Biochemist: The target is UPF0235 protein FGU64_12710: MSGPVRPRDDGIDVFVRLTPKSSIDALEGVAEAADGSTHLKARVRAVPEKGAANAALEKLLAKVLGVPLSTVNVVAGGTSRLKTIRITGDAATLAHAVGRLTLG

The starting antibody Fv, numbered sequentially along each chain, is: VH: QVQLVQSGAEVKKPGSSVKVSCKASGYTLSNSLISWVRQAPGQGLEYLGYIIPLIDFRNYNDKFKGRVTITADKSTSTAYMELSSLRSEDTAVYYCARMQLGIDESSYDVWGQGTMVTVSS VL: DVVMTQSPLSLPVTLGQPASISCRSSQSLLHFFGINYLYWFQQRPGQSPRRLIYKASNRDSGVPDRFSGSGSGTDFTLKISRVEAEDVGVYYCMQDFQPSLTFGQGTKLEIK

Where do they meet?

Structural biologist: Mostly along the target's C-terminal helix and tail, from A92 to G104, with light CDR1 reaching target K63 to G66. Every structure and change in binding here is computed rather than measured.

Biochemist: What does heavy I52V do to binding?

Structural biologist: It is predicted to weaken it. In CDR2, heavy I52 rests against target G99, and the mutant has no reliable pose. Glycine leaves the helix surface exposed, and the shorter valine may fail to cover it.

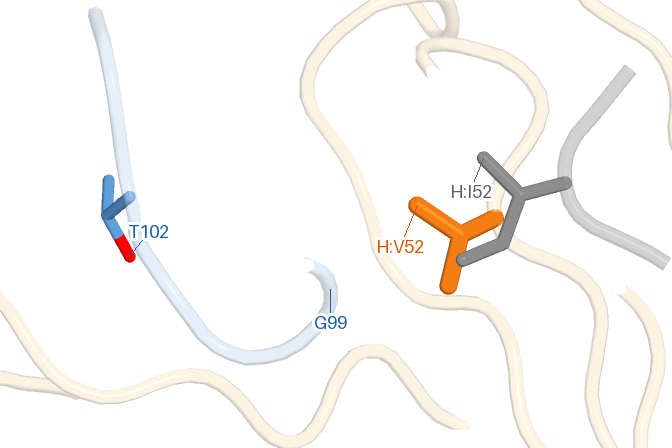
Heavy I52V near target G99 and T102, with the old side chain gray, the new one orange and target residues blue. Only one of the repeated predictions is pictured each time, with dashes for its possible hydrogen bonds; the text counts only contacts that most of the models share.

Biochemist: Is it correct that light F97Q outperforms the running best?

Structural biologist: No, predicted performance is on par. This CDR3 phenylalanine grazes target H96 and R100, while glutamine grazes T93 and H96, so there is perhaps little to lose. Elsewhere, light F32 picks up target P68, and light F33 loses target V64. The starting design stays.

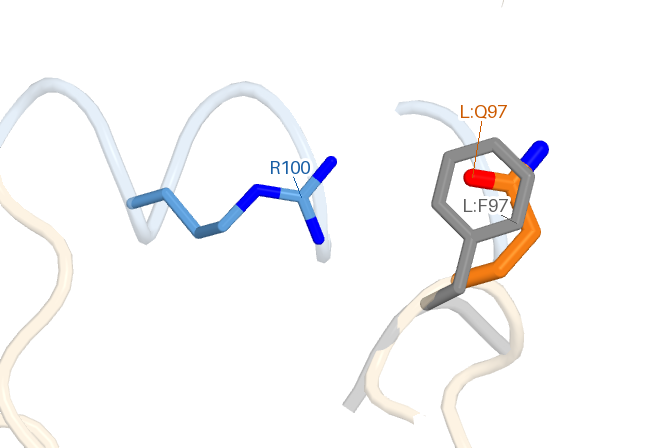
Light F97Q beside target R100.

Biochemist: How does heavy L54D + S107I alter recognition of the target?

Structural biologist: Predicted recognition worsens sharply. Heavy L54 lies against target V30, heavy S107 has no stable contact, and the mutant cannot be placed with confidence. A charge beside valine is plausibly costly, but the two replacements are not separated.

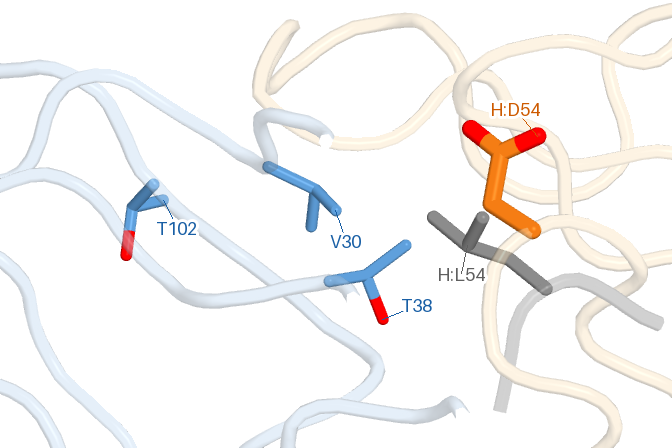
Heavy L54D near target V30, T38 and T102.

Biochemist: Is heavy L101I + E105S likely to strengthen binding?

Structural biologist: Yes, the prediction improves, and both CDR3 replacements enter the running best. Heavy 101 brushes target R100 and L103 before and after. Heavy E105 has no lasting contact, whereas serine just reaches target L103 and G104. Removing a negative charge near the target's terminal carboxylate might help, though this pair cannot apportion credit.

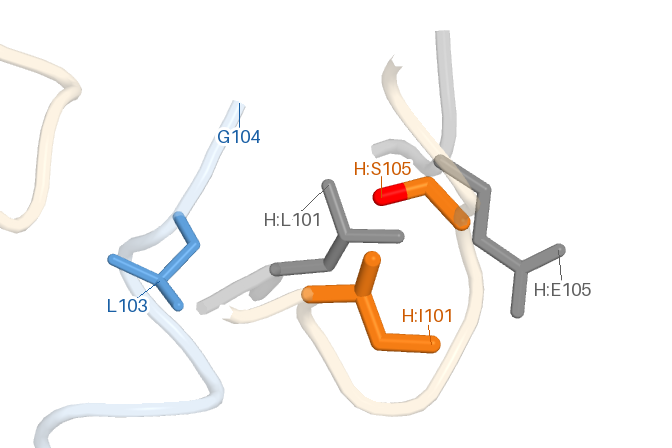
Heavy L101I + E105S beside target L103 and G104.

Biochemist: How does light F32T + Y37E look for binding?

Structural biologist: Unremarkable, with predicted binding about level, so neither is kept. Light F32 packs against target G66, which threonine only skims. Light 37 trades packing against target R100 for a salt bridge with it. The new charge pair may merely offset the lost aromatic packing.

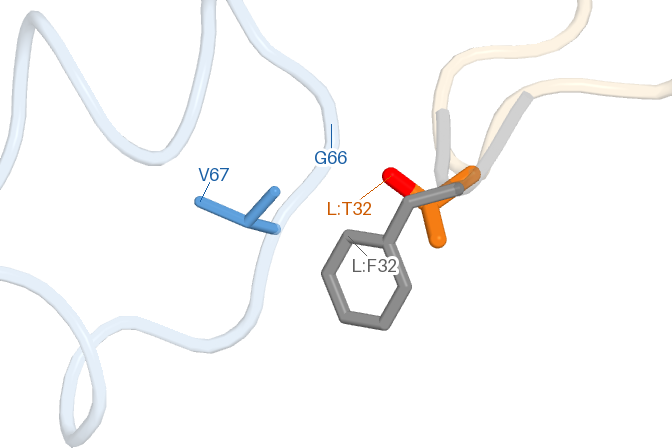
Light F32T beside target G66 and V67.

Biochemist: True or false: heavy G102Q binds less tightly than the running best.

Structural biologist: True, and the predicted loss is large. Heavy G102 lightly touches target R100 and L103, and glutamine yields no dependable pose. There may be no room for a side chain, or the loop may need glycine's backbone freedom.

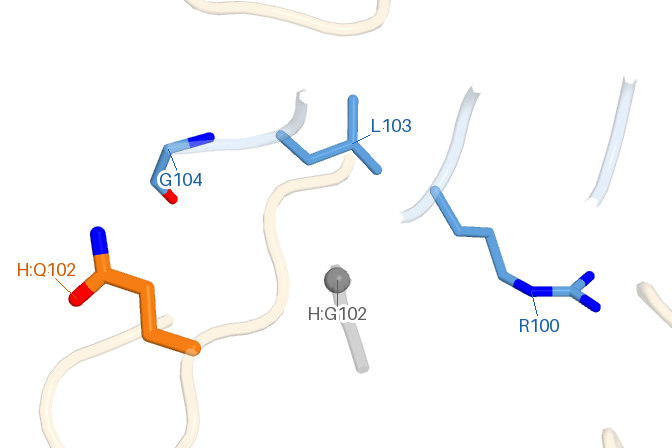
Heavy G102Q laid onto the earlier design's pose, near target R100, L103 and G104.

Biochemist: What does heavy S105G + light F33M do to binding?

Structural biologist: It weakens modelled binding. Heavy 105 loses its faint contact with the target's tail, and light 33 moves from target K63 to G66. The pose shifts, with light F32 gaining target P68 and light D96 losing a hydrogen bond to target H96. Either replacement could drive that rearrangement.

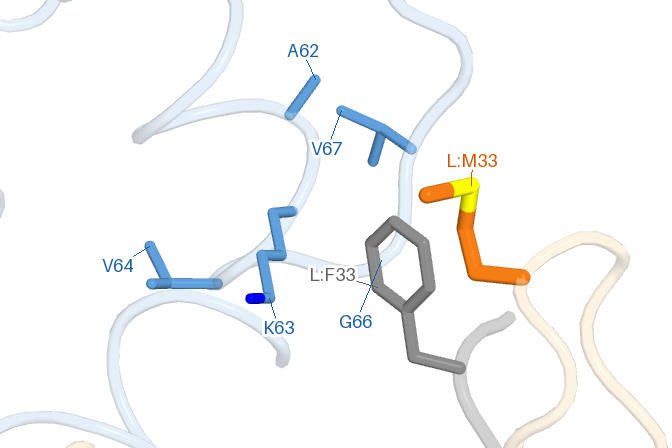
Light F33M near target K63, V64 and G66.

Biochemist: Would heavy F57Y + light F33M outperform the running best?

Structural biologist: No, it is predicted to underperform. Either ring at heavy 57 sits against target A95, but methionine at light 33 keeps little of phenylalanine's packing on target K63. Both methionine mutants fare worse, which casts suspicion on it without clearing the tyrosine.

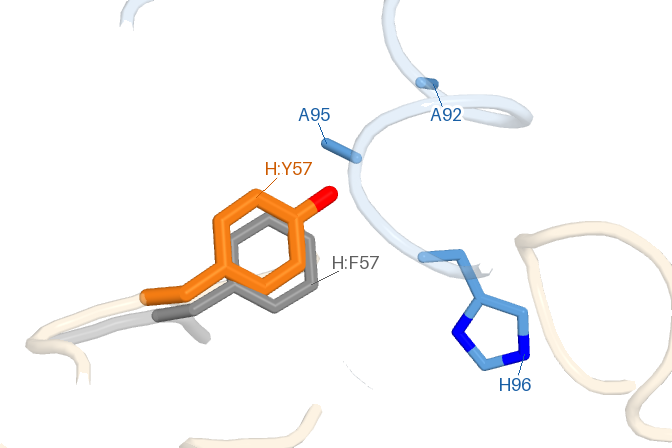
Heavy F57Y near target A92, A95 and H96.

Biochemist: How does heavy I101L alter recognition?

Structural biologist: Computed recognition worsens. This restores leucine while keeping heavy S105, so the isoleucine itself matters. Both residues only graze target R100 and L103, leaving the difference unexplained by contacts. Isoleucine's branching near the backbone may help shape the loop.

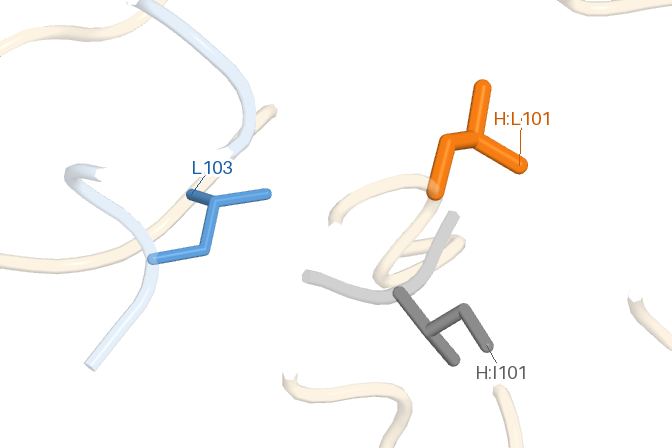
Heavy I101L beside target L103.

Biochemist: Is heavy N31S + L33Q likely to strengthen binding?

Structural biologist: No, it is expected to weaken it. In CDR1, heavy N31 makes a backbone-to-backbone hydrogen bond with target G104, while serine merely brushes target L103. Heavy 33 still packs against that leucine, but now with a polar amide. The lost bond or the poorer hydrophobic match could be responsible.

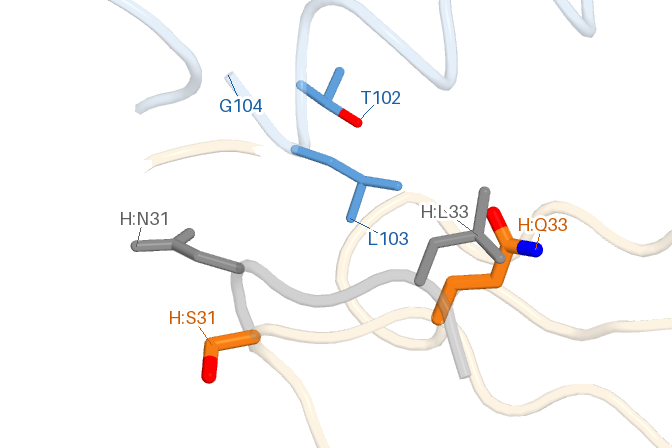
Heavy N31S + L33Q near target T102, L103 and G104.

Biochemist: How does light D96G look for binding?

Structural biologist: Promising: predicted binding improves, and this becomes the running best. Light D96 hydrogen-bonds through its backbone to target H96 and R100, with a further bond to that histidine. Glycine retains just the backbone bond to target H96, while heavy I52 gains packing against target L103. Perhaps burying the carboxylate costs more than its bond repays.

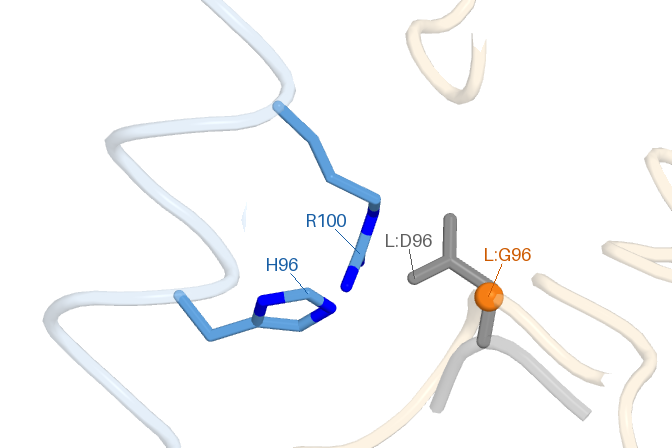
Light D96G beside target H96 and R100.

Biochemist: True or false: heavy L54I + light F33Q binds less tightly than the running best.

Structural biologist: False; computed binding is roughly equal, and neither is carried forward. Isoleucine preserves leucine's hydrophobic contact with target V30. Light 33 goes from packing against target K63 to skimming K63 and V64, suggesting that its ring is dispensable.

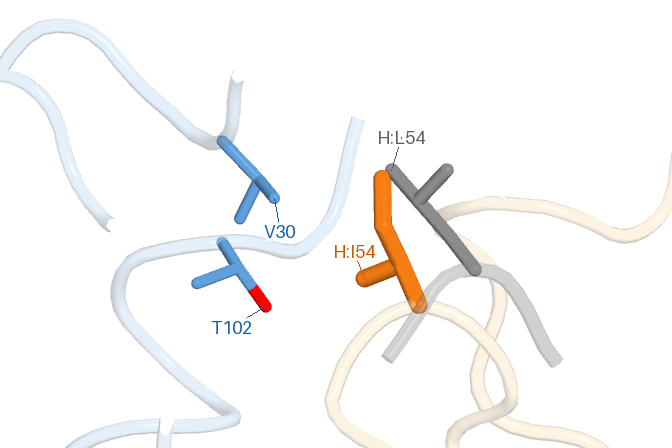
Heavy L54I near target V30 and T102.

Biochemist: What does heavy F57N + light F33Q do to binding?

Structural biologist: It strengthens predicted binding, and both join the running best. Heavy F57 lies against target A95 and H96, whereas asparagine hydrogen-bonds to the backbone of A95. Light 33 leaves target K63 and has no steady partner. Since light F33Q also appears in the preceding neutral pair, the new bond is the likelier cause, though it is not isolated.

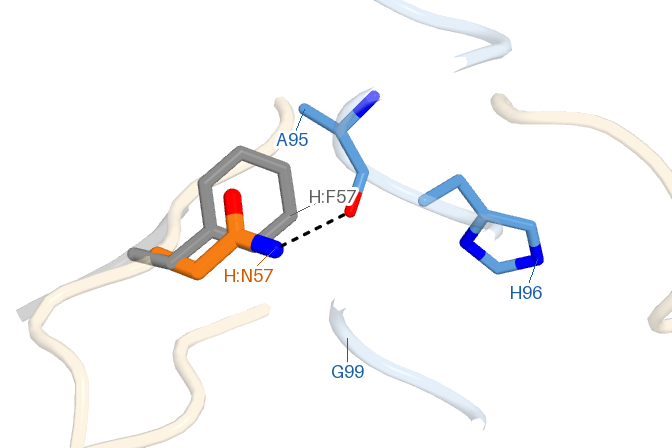
Heavy F57N near target A95, H96 and G99.

Biochemist: Is it correct that light F97T + L101Q outperforms the running best?

Structural biologist: No, it falls far behind in the prediction. By now light F97 packs against target R100 and bonds to it through the backbone, while light L101 grazes target H96. No trustworthy pose emerges for the mutant. Two polar replacements may unsettle light CDR3, but the earlier tolerance of light F97Q cautions against blaming the lost ring alone.

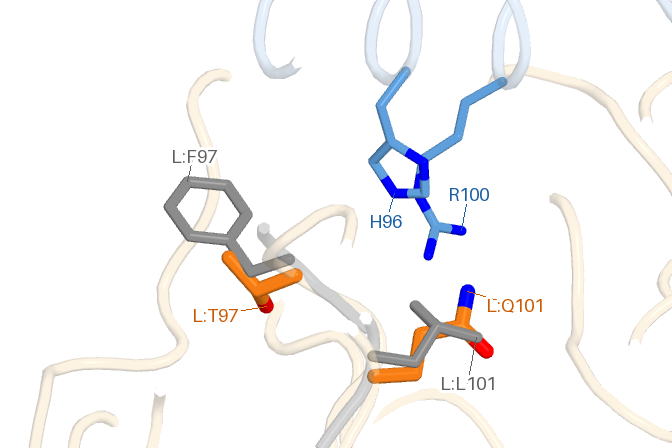
Light F97T + L101Q near target H96 and R100.

Biochemist: How does heavy D56G + S107G alter recognition?

Structural biologist: Modelled recognition worsens. Neither position holds a steady target contact before or after, so contacts offer no explanation. Extra glycines might make the loops too flexible.

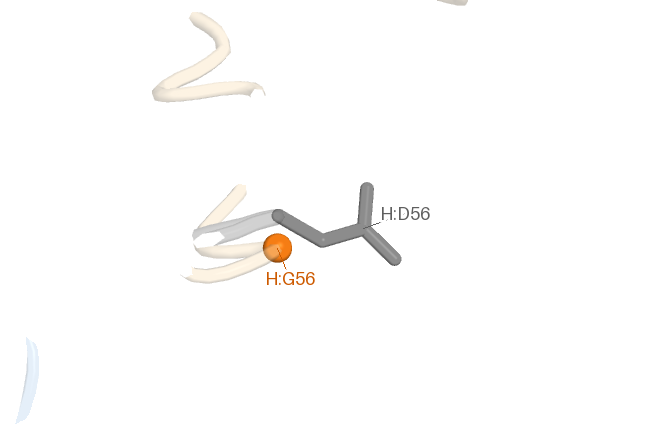
Heavy D56G, with no target residue close enough to draw.

Biochemist: Which design comes out best overall?

Structural biologist: The one carrying heavy F57N + L101I + E105S and light F33Q + D96G, predicted to bind far better than the start and with a confidently modelled interface: VH: QVQLVQSGAEVKKPGSSVKVSCKASGYTLSNSLISWVRQAPGQGLEYLGYIIPLIDNRNYNDKFKGRVTITADKSTSTAYMELSSLRSEDTAVYYCARMQIGIDSSSYDVWGQGTMVTVSS VL: DVVMTQSPLSLPVTLGQPASISCRSSQSLLHFQGINYLYWFQQRPGQSPRRLIYKASNRDSGVPDRFSGSGSGTDFTLKISRVEAEDVGVYYCMQGFQPSLTFGQGTKLEIK

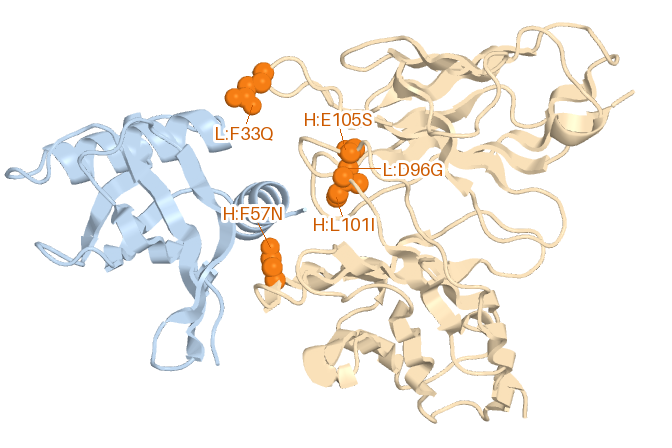
The final complex, with the target pale blue, the binder pale orange and side chains that differ from the start as orange spheres.

Biochemist: What does this target want from a binder?

Structural biologist: The predictions favor aliphatic side chains at heavy 33, 52, 54 and 55, covering target P4, V30, G99, T102 and L103. Along the helix they favor hydrogen bonds: heavy Y50 and the light G96 backbone to target H96, heavy N57 to the target A95 backbone, and light Q98 to target T93. Light Y37 and F97 pack against target R100, light P99 lies on the helix, and the heavy N31 backbone holds target G104.

In heavy CDR3 they prefer isoleucine at 101 and glycine at 102, while light CDR1 seems more forgiving. They disfavor shortening heavy I52. With less certainty, because the replacements come in pairs, they also disfavor polar residues at heavy 33 or 54, methionine at light 33, making light 97 and 101 both polar, and glycines at heavy 56 and 107.